Designing a helical binder for a TIGR01244 family phosphatase

This site on a TIGR01244 family phosphatase from Rhodovibrio mixes greasy leucines and prolines with charged and polar side chains. A binder must cover the nonpolar surface while paying for any water it strips from the polar groups. Here a 94-residue minibinder faces it with its first two helices.

Target: MDARQITESFAVAGQLRPEDMQAAADAGYTTVINNRPDHEGGPEQPTAQDCAQAAEAAGLSYHYLPMTPDQLSPELVSSFQQALSESQGPVLAHCKSGPRSLVLWGLAQVCHQGRDIDTVLQEAHAQGFDLSHLKPLFQAFQQQTAAG

Starting binder: QASSSFRAEWRAFGDAFYELLLSLFLRSTRRGSSRGADIYMKALRAYLAFVLAILEGDDPETIRKAYRAFERLFLAVAAFVRRRRRRRRRRRRQ

Backbone model:
């Protein structure tokens, strides 16, 4: 399992498999969030159901919150934030390779934790993810959340 | 190597559109138009798909398709803004 730590309490990874869940629990994670739609990578991609069963067997909370760019919404960002708030410890989120989970986390930080956009983008960049070109997306979601 | 050159070309092009896109977004939200905001959000989601295709290491054809989808929506936003400016100028002359 190859997780990239973003903060003390949050990390991202690429596709996790059922056999990775015990390793995640042993590493101290308490919650796994899956942001990759089932079947996106074909028959070799584990299903969310199989991963959820393995996560539960390892004592992890598991959330299936699939994201595609064309369907990204304030409601999905709010659901991601809910999973973070319910967690009793460090959270591991995964998608195909990490960036989708990181975008959702960043939007939750800005929209629901009131964090400064540039600071959040800098945290991602410090861990090797250049999201600077998405600043307009972050601004748009911030304004939608403030209006609502 | 070809992937590195292709990525550099797309980065430079994306930077130019980033500045214009931010300018159009700020003007659209200040005017309060729901139709303009909807078109702009579609363009931002398409841009996200383009950025994610790059970050996830997708093949060049996938990246190019994502860019073309973004470009079409970006041009629609720009045209929408230009049409509203022309209507305002005509109303002032009446």
């Amino acid at each position: 399992m190859d997780a990239r730590q973003i903060t003390e309490s949050f990390a991202v990874a690429g596709q996790l498999r059922p056999e990775d869940m015990q390793a995640a629990a042993d590493a101290g994670y308490t919650t796994v969030i899956n942001n990759r739609p089932d079947h996106e990578g074909g028959p070799e991609q584990p299903t969310a159901q199989d991963c959820a069963q393995a996560a539960e067997a390892a004592g992890l909370s598991y959330h299936y919150l699939p994201m595609t760019p064309d369907q990204l919404s304030p409601e999905l960002v709010s659901s991601f934030q809910q999973a973070l708030s319910e967690s009793q410890g460090p959270v591991l989120a995964h998608c195909k390779s990490g960036p989708r989970s990181l975008v959702l986390w960043g939007l939750a930080q800005v929209c629901h934790q009131g964090r400064d956009i540039d600071t959040v983008l800098q945290e991602a960049h410090a861990q090797g993810f250049d999201l600077s070109h998405l600043k307009p997306l972050f601004q748009a979601f911030q304004q939608q959340t403030a209006a609502g | 190597q070809a992937s590195s050159s292709f990525r550099a070309e797309w980065r430079a092009f994306g930077d130019a559109f980033y500045e214009l896109l931010l300018s159009l977004f700020l003007r659209s939200t200040r005017r309060g138009s729901s139709r303009g905001a909807d078109i702009y959000m579609k363009a931002l989601r398409a841009y996200l798909a383009f950025v994610l295709a790059i970050l996830e290491g997708d093949d060049p054809e996938t990246i190019r398709k994502a860019y073309r989808a973004f470009e079409r929506l970006f041009l629609a936003v720009a045209a929408f803004v230009r049409r509203r400016r022309r209507r305002r100028r005509r109303r002032r002359r009446q």

All structures and binding outcomes here are computed, with no measurements behind them. Every edit is made in the binder, on the running best.

R88, in helix 3, has no lasting contact with the target. Would you expect R88G to loosen the binder's hold?

Result: No, the predicted hold is about the same. G88 makes no lasting contact either, probably being too remote to matter. The starting binder remains the running best.

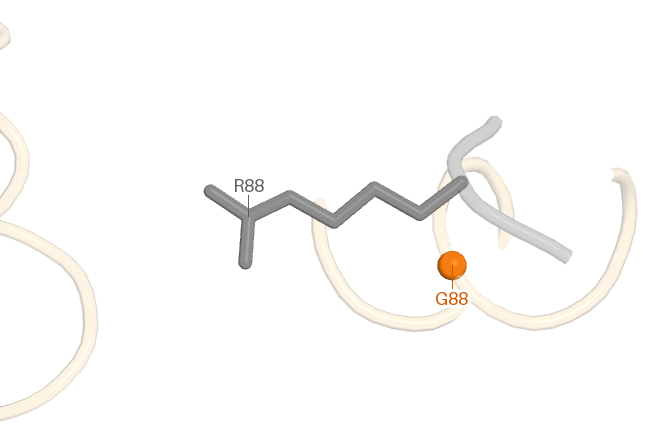
R88G, with no target residue near enough to draw; close-ups show old side chains gray, new ones orange and target residues blue. These views use one predicted model apiece and draw its polar contacts as dashes; the description keeps to bonds found in a majority of the models.

R45, in helix 2, lies against target P69 and D70 and hydrogen-bonds to the backbone of L72. What happens to binding with R45L?

Result: Predicted binding improves, and R45L is carried forward. L45 meets target D70 and L72, while binder Y18 gains target L134 and L137, R11 gains H133, and L44 and Y47 lose contacts. Nonpolar packing beside target L72, or the accompanying rearrangement, apparently outweighs the lost hydrogen bond.

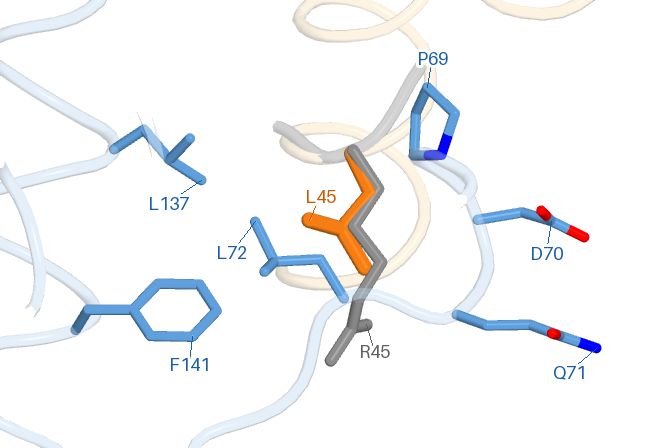
R45L among target P69, D70, L72 and their neighbors.

E19, in helix 1, only grazes target P136. Which binds more tightly, the E19D variant or the running best?

Result: Neither; they look equivalent in the model. D19 also just brushes target P136, suggesting that the acid's length matters little here. E19 stays.

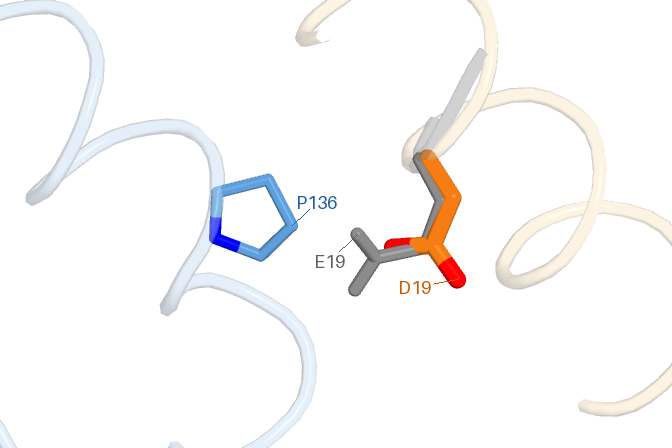
E19D beside target P136.

L44, in helix 2, now makes only glancing contact with target L137 and A140. Would L44V make binding worse or better?

Result: Worse, by prediction. V44 does touch target L137, but binder Y18 loses L134 and L137, and D15 loses a hydrogen bond to target H133. Leucine may support the neighboring helix better than the shorter, branched valine.

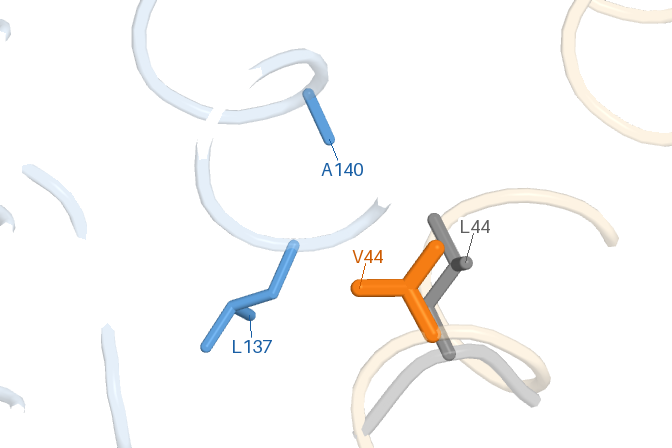
L44V with target L137 and A140.

M41, in helix 2, rests against target F141. Would M41H disrupt binding?

Result: Yes, modelled binding weakens. H41 still meets target F141, but binder Y18 loses target L137. A rigid, polar ring probably suits this greasy spot less well than flexible methionine.

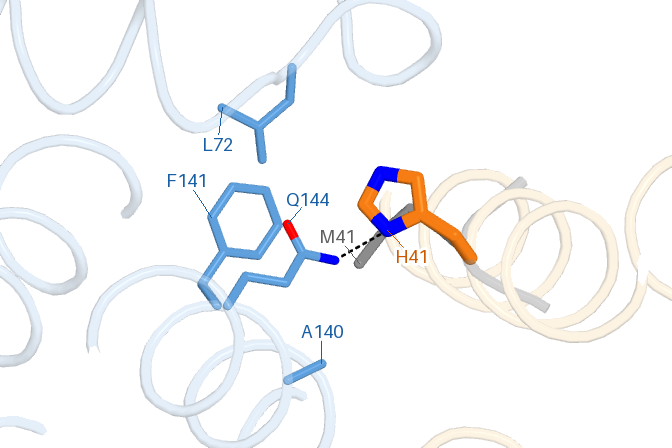
M41H near target L72, A140, F141 and Q144.

E56, at the end of helix 2, touches target P99 and forms a salt bridge with R100. Would E56P tighten or loosen the grip?

Result: It loosens the predicted grip greatly. The model cannot place this binder reliably, so its contacts are unknown. Proline removes the negative charge and may also distort the helix.

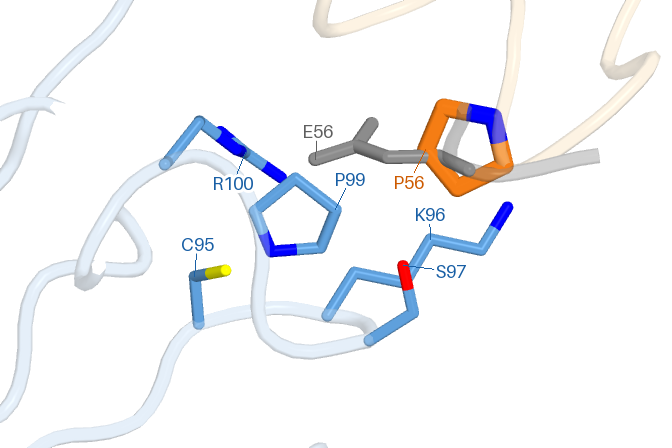
E56P with target K96, P99 and R100.

L48, in helix 2, sits among target P69, L134 and L137. Would you expect L48F to loosen the hold?

Result: No, the computed hold is essentially unchanged. F48 keeps those partners and adds target M67, L72 and V103. The pocket seems to have room for a ring without rewarding it, so L48 stays.

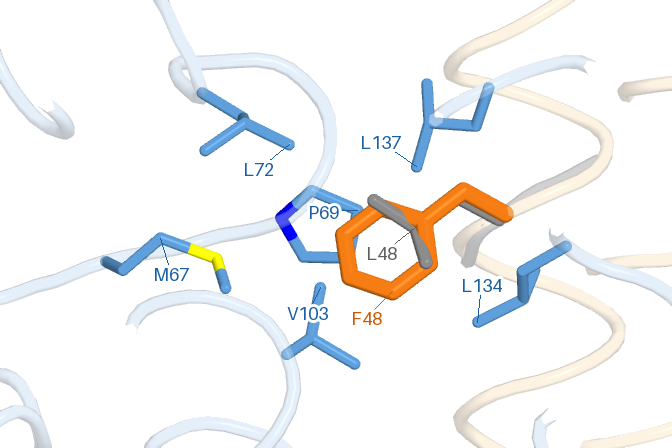
L48F amid target M67, P69, L72, V103, L134 and L137.

Back at L44, which skims target L137 and A140, what happens to binding with L44K?

Result: Predicted binding gets much weaker. K44 finds no stable partner, the binder shifts, and its R11 loses target H133 while Y18 loses L134 and L137. Both replacements cost Y18 the same contacts, suggesting a supporting role for leucine; a charge beside nonpolar surface probably adds to the damage.

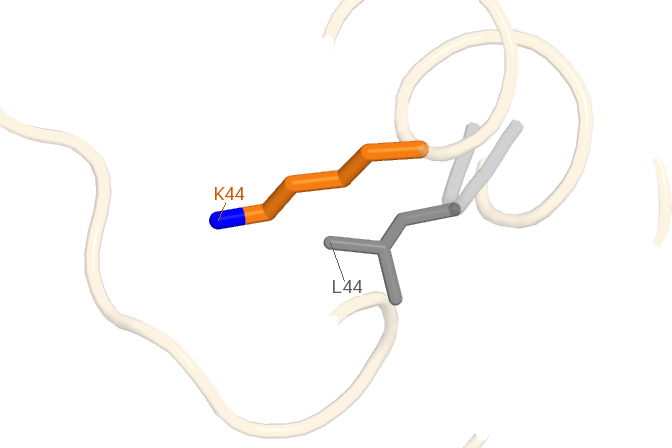
L44K, with the old binder overlaid on the new pose and no target residue near enough to draw.

L52, in helix 2, contacts target P69, P99 and R100. Which binds more tightly, the L52M variant or the running best?

Result: Neither has a clear predicted advantage. M52 keeps those contacts and reaches target V103, while binder A49 loses P69. Either nonpolar chain seems to fill the space adequately, and L52 stays.

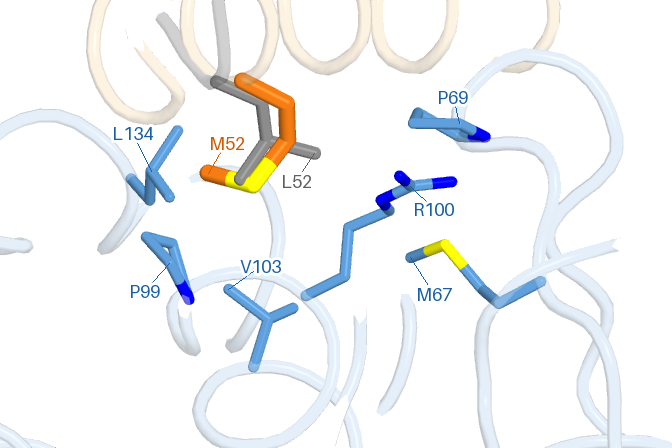
L52M near target P69, P99, R100 and V103.

E56 still lies against target P99 and pairs with R100. Would E56K make binding worse or better?

Result: Far worse, in the model. K56 puts a positive charge close to target R100, replacing attraction with likely repulsion. Together with the proline result, this suggests that the salt bridge matters.

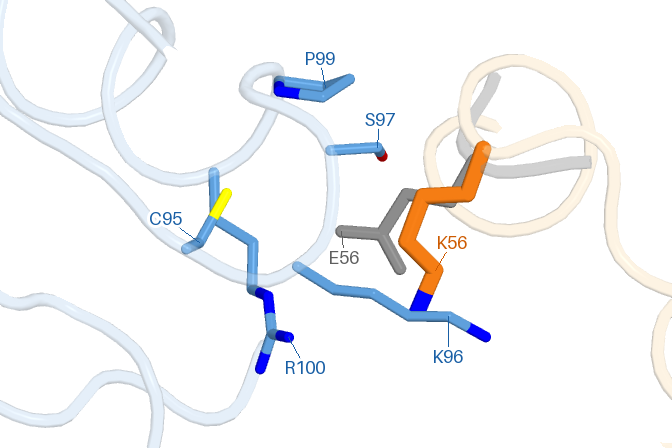
E56K beside target K96, P99 and R100.

A49, in helix 2, touches target P69. Would A49W disrupt binding?

Result: Yes, binding is predicted to suffer. W49 reaches target M67, T68, P69 and R100, but binder L48 and L52 both lose P69. The bulky ring probably crowds its neighbors off that proline.

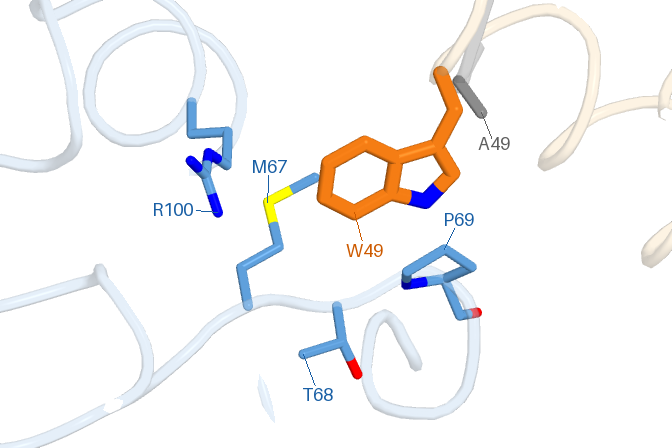
A49W with target M67, T68, P69 and R100.

V51, in helix 2, leans on target L134. Would V51Q tighten or loosen the grip?

Result: It tightens the predicted grip, and V51Q joins R45L in the running best. Q51 keeps target L134 and adds H133, which binder Y18 gives up. Glutamine's length may let it cover the leucine while bringing a polar tip toward the histidine.

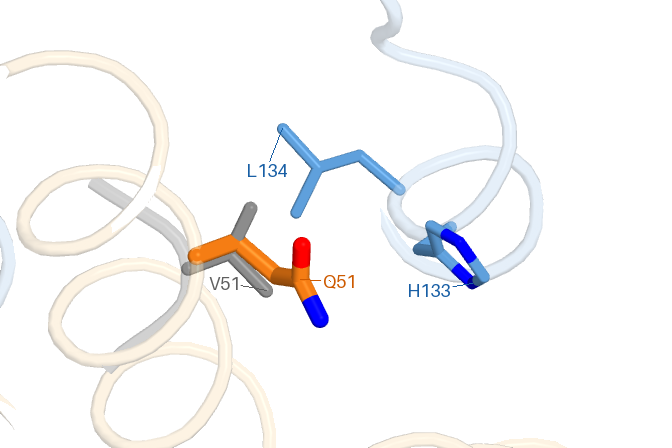
V51Q beside target H133 and L134.

Q51 now spans target H133 and L134. Would you expect Q51N to loosen the hold?

Result: Yes, the computed hold loosens sharply. N51 keeps only target L134, and binder Y18 loses L134 and L137, although L44 gains P136 and L137. One carbon shorter, asparagine may press its amide against the leucine, offering neither glutamine's reach nor valine's greasy surface.

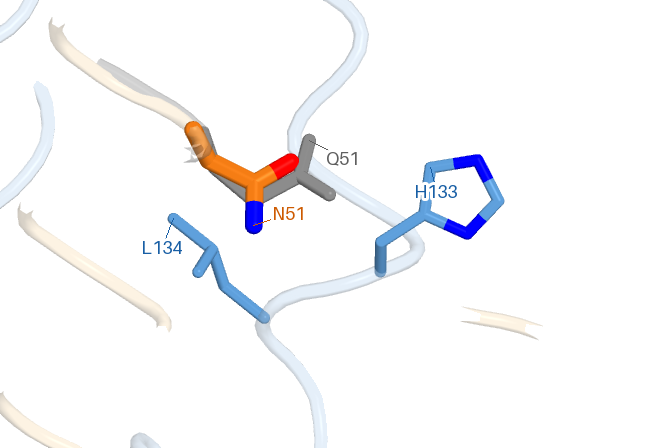
Q51N beside target H133 and L134.

D15, in helix 1, lies against target H133 and hydrogen-bonds to it. What happens to binding with D15R?

Result: Modelled binding gets weaker. R15 makes no lasting target contact. Aspartate can accept a hydrogen bond from histidine, whereas the long, positive arginine seems a poor substitute.

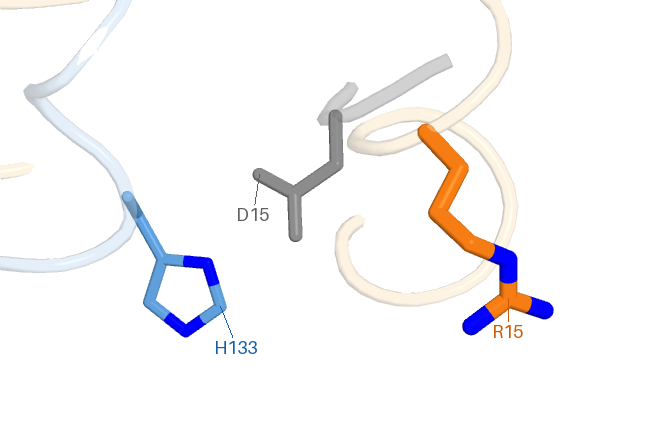
D15R near target H133.

L26, in helix 1, touches target Q143. Which binds more tightly, the L26S variant or the running best?

Result: The running best does, by prediction. S26 has no stable target contact, and binder D15 and Y18 lose target H133 and L134 respectively, despite gains at M41 and L44. Leucine may steady helix 1 at a distance serine cannot span.

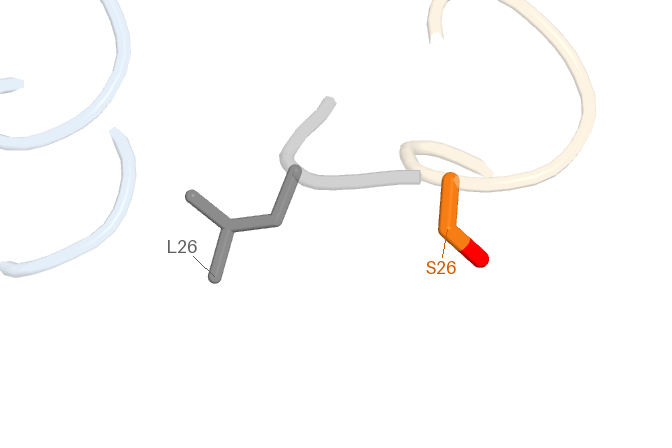
L26S, with the old binder overlaid on the new pose and no target residue near enough to draw.

The best design overall is R45L/V51Q, which has a confidently modelled interface and is predicted to bind better than the start.

Final binder: QASSSFRAEWRAFGDAFYELLLSLFLRSTRRGSSRGADIYMKALLAYLAFQLAILEGDDPETIRKAYRAFERLFLAVAAFVRRRRRRRRRRRRQ

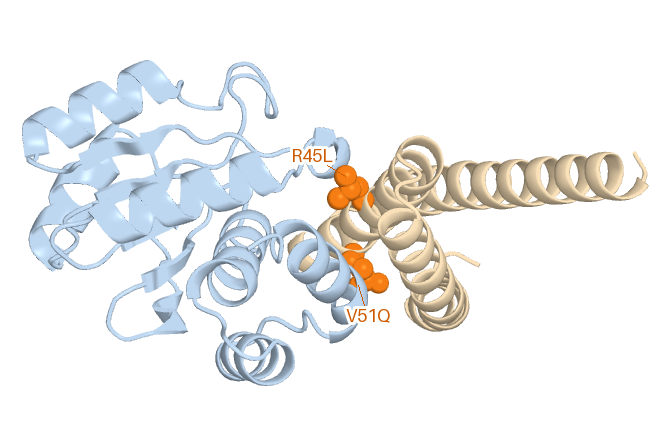
The final complex, with the target pale blue, the binder pale orange and the edited side chains as orange spheres.

The predictions favor a nonpolar center on helix 2: M41 against target F141, L45 beside L72, and leucine or a somewhat larger hydrophobe at binder positions 48 and 52. They favor a small A49 against target P69, and L44 despite its slight direct contact. On helix 1, L26 is preferred to serine, and the untested Y18 covers target L134, P136 and L137, contacts that often slip in weaker designs.

Around that center, the predictions favor matched polar partners: binder E56 for target R100, D15 for H133, and Q51 reaching across H133 and L134. They disfavor positive charge at binder positions 15, 44 and 56, proline at 56, histidine at 41, tryptophan at 49, and shortening L26, L44 or Q51. Extra contacts alone do not ensure better predicted binding.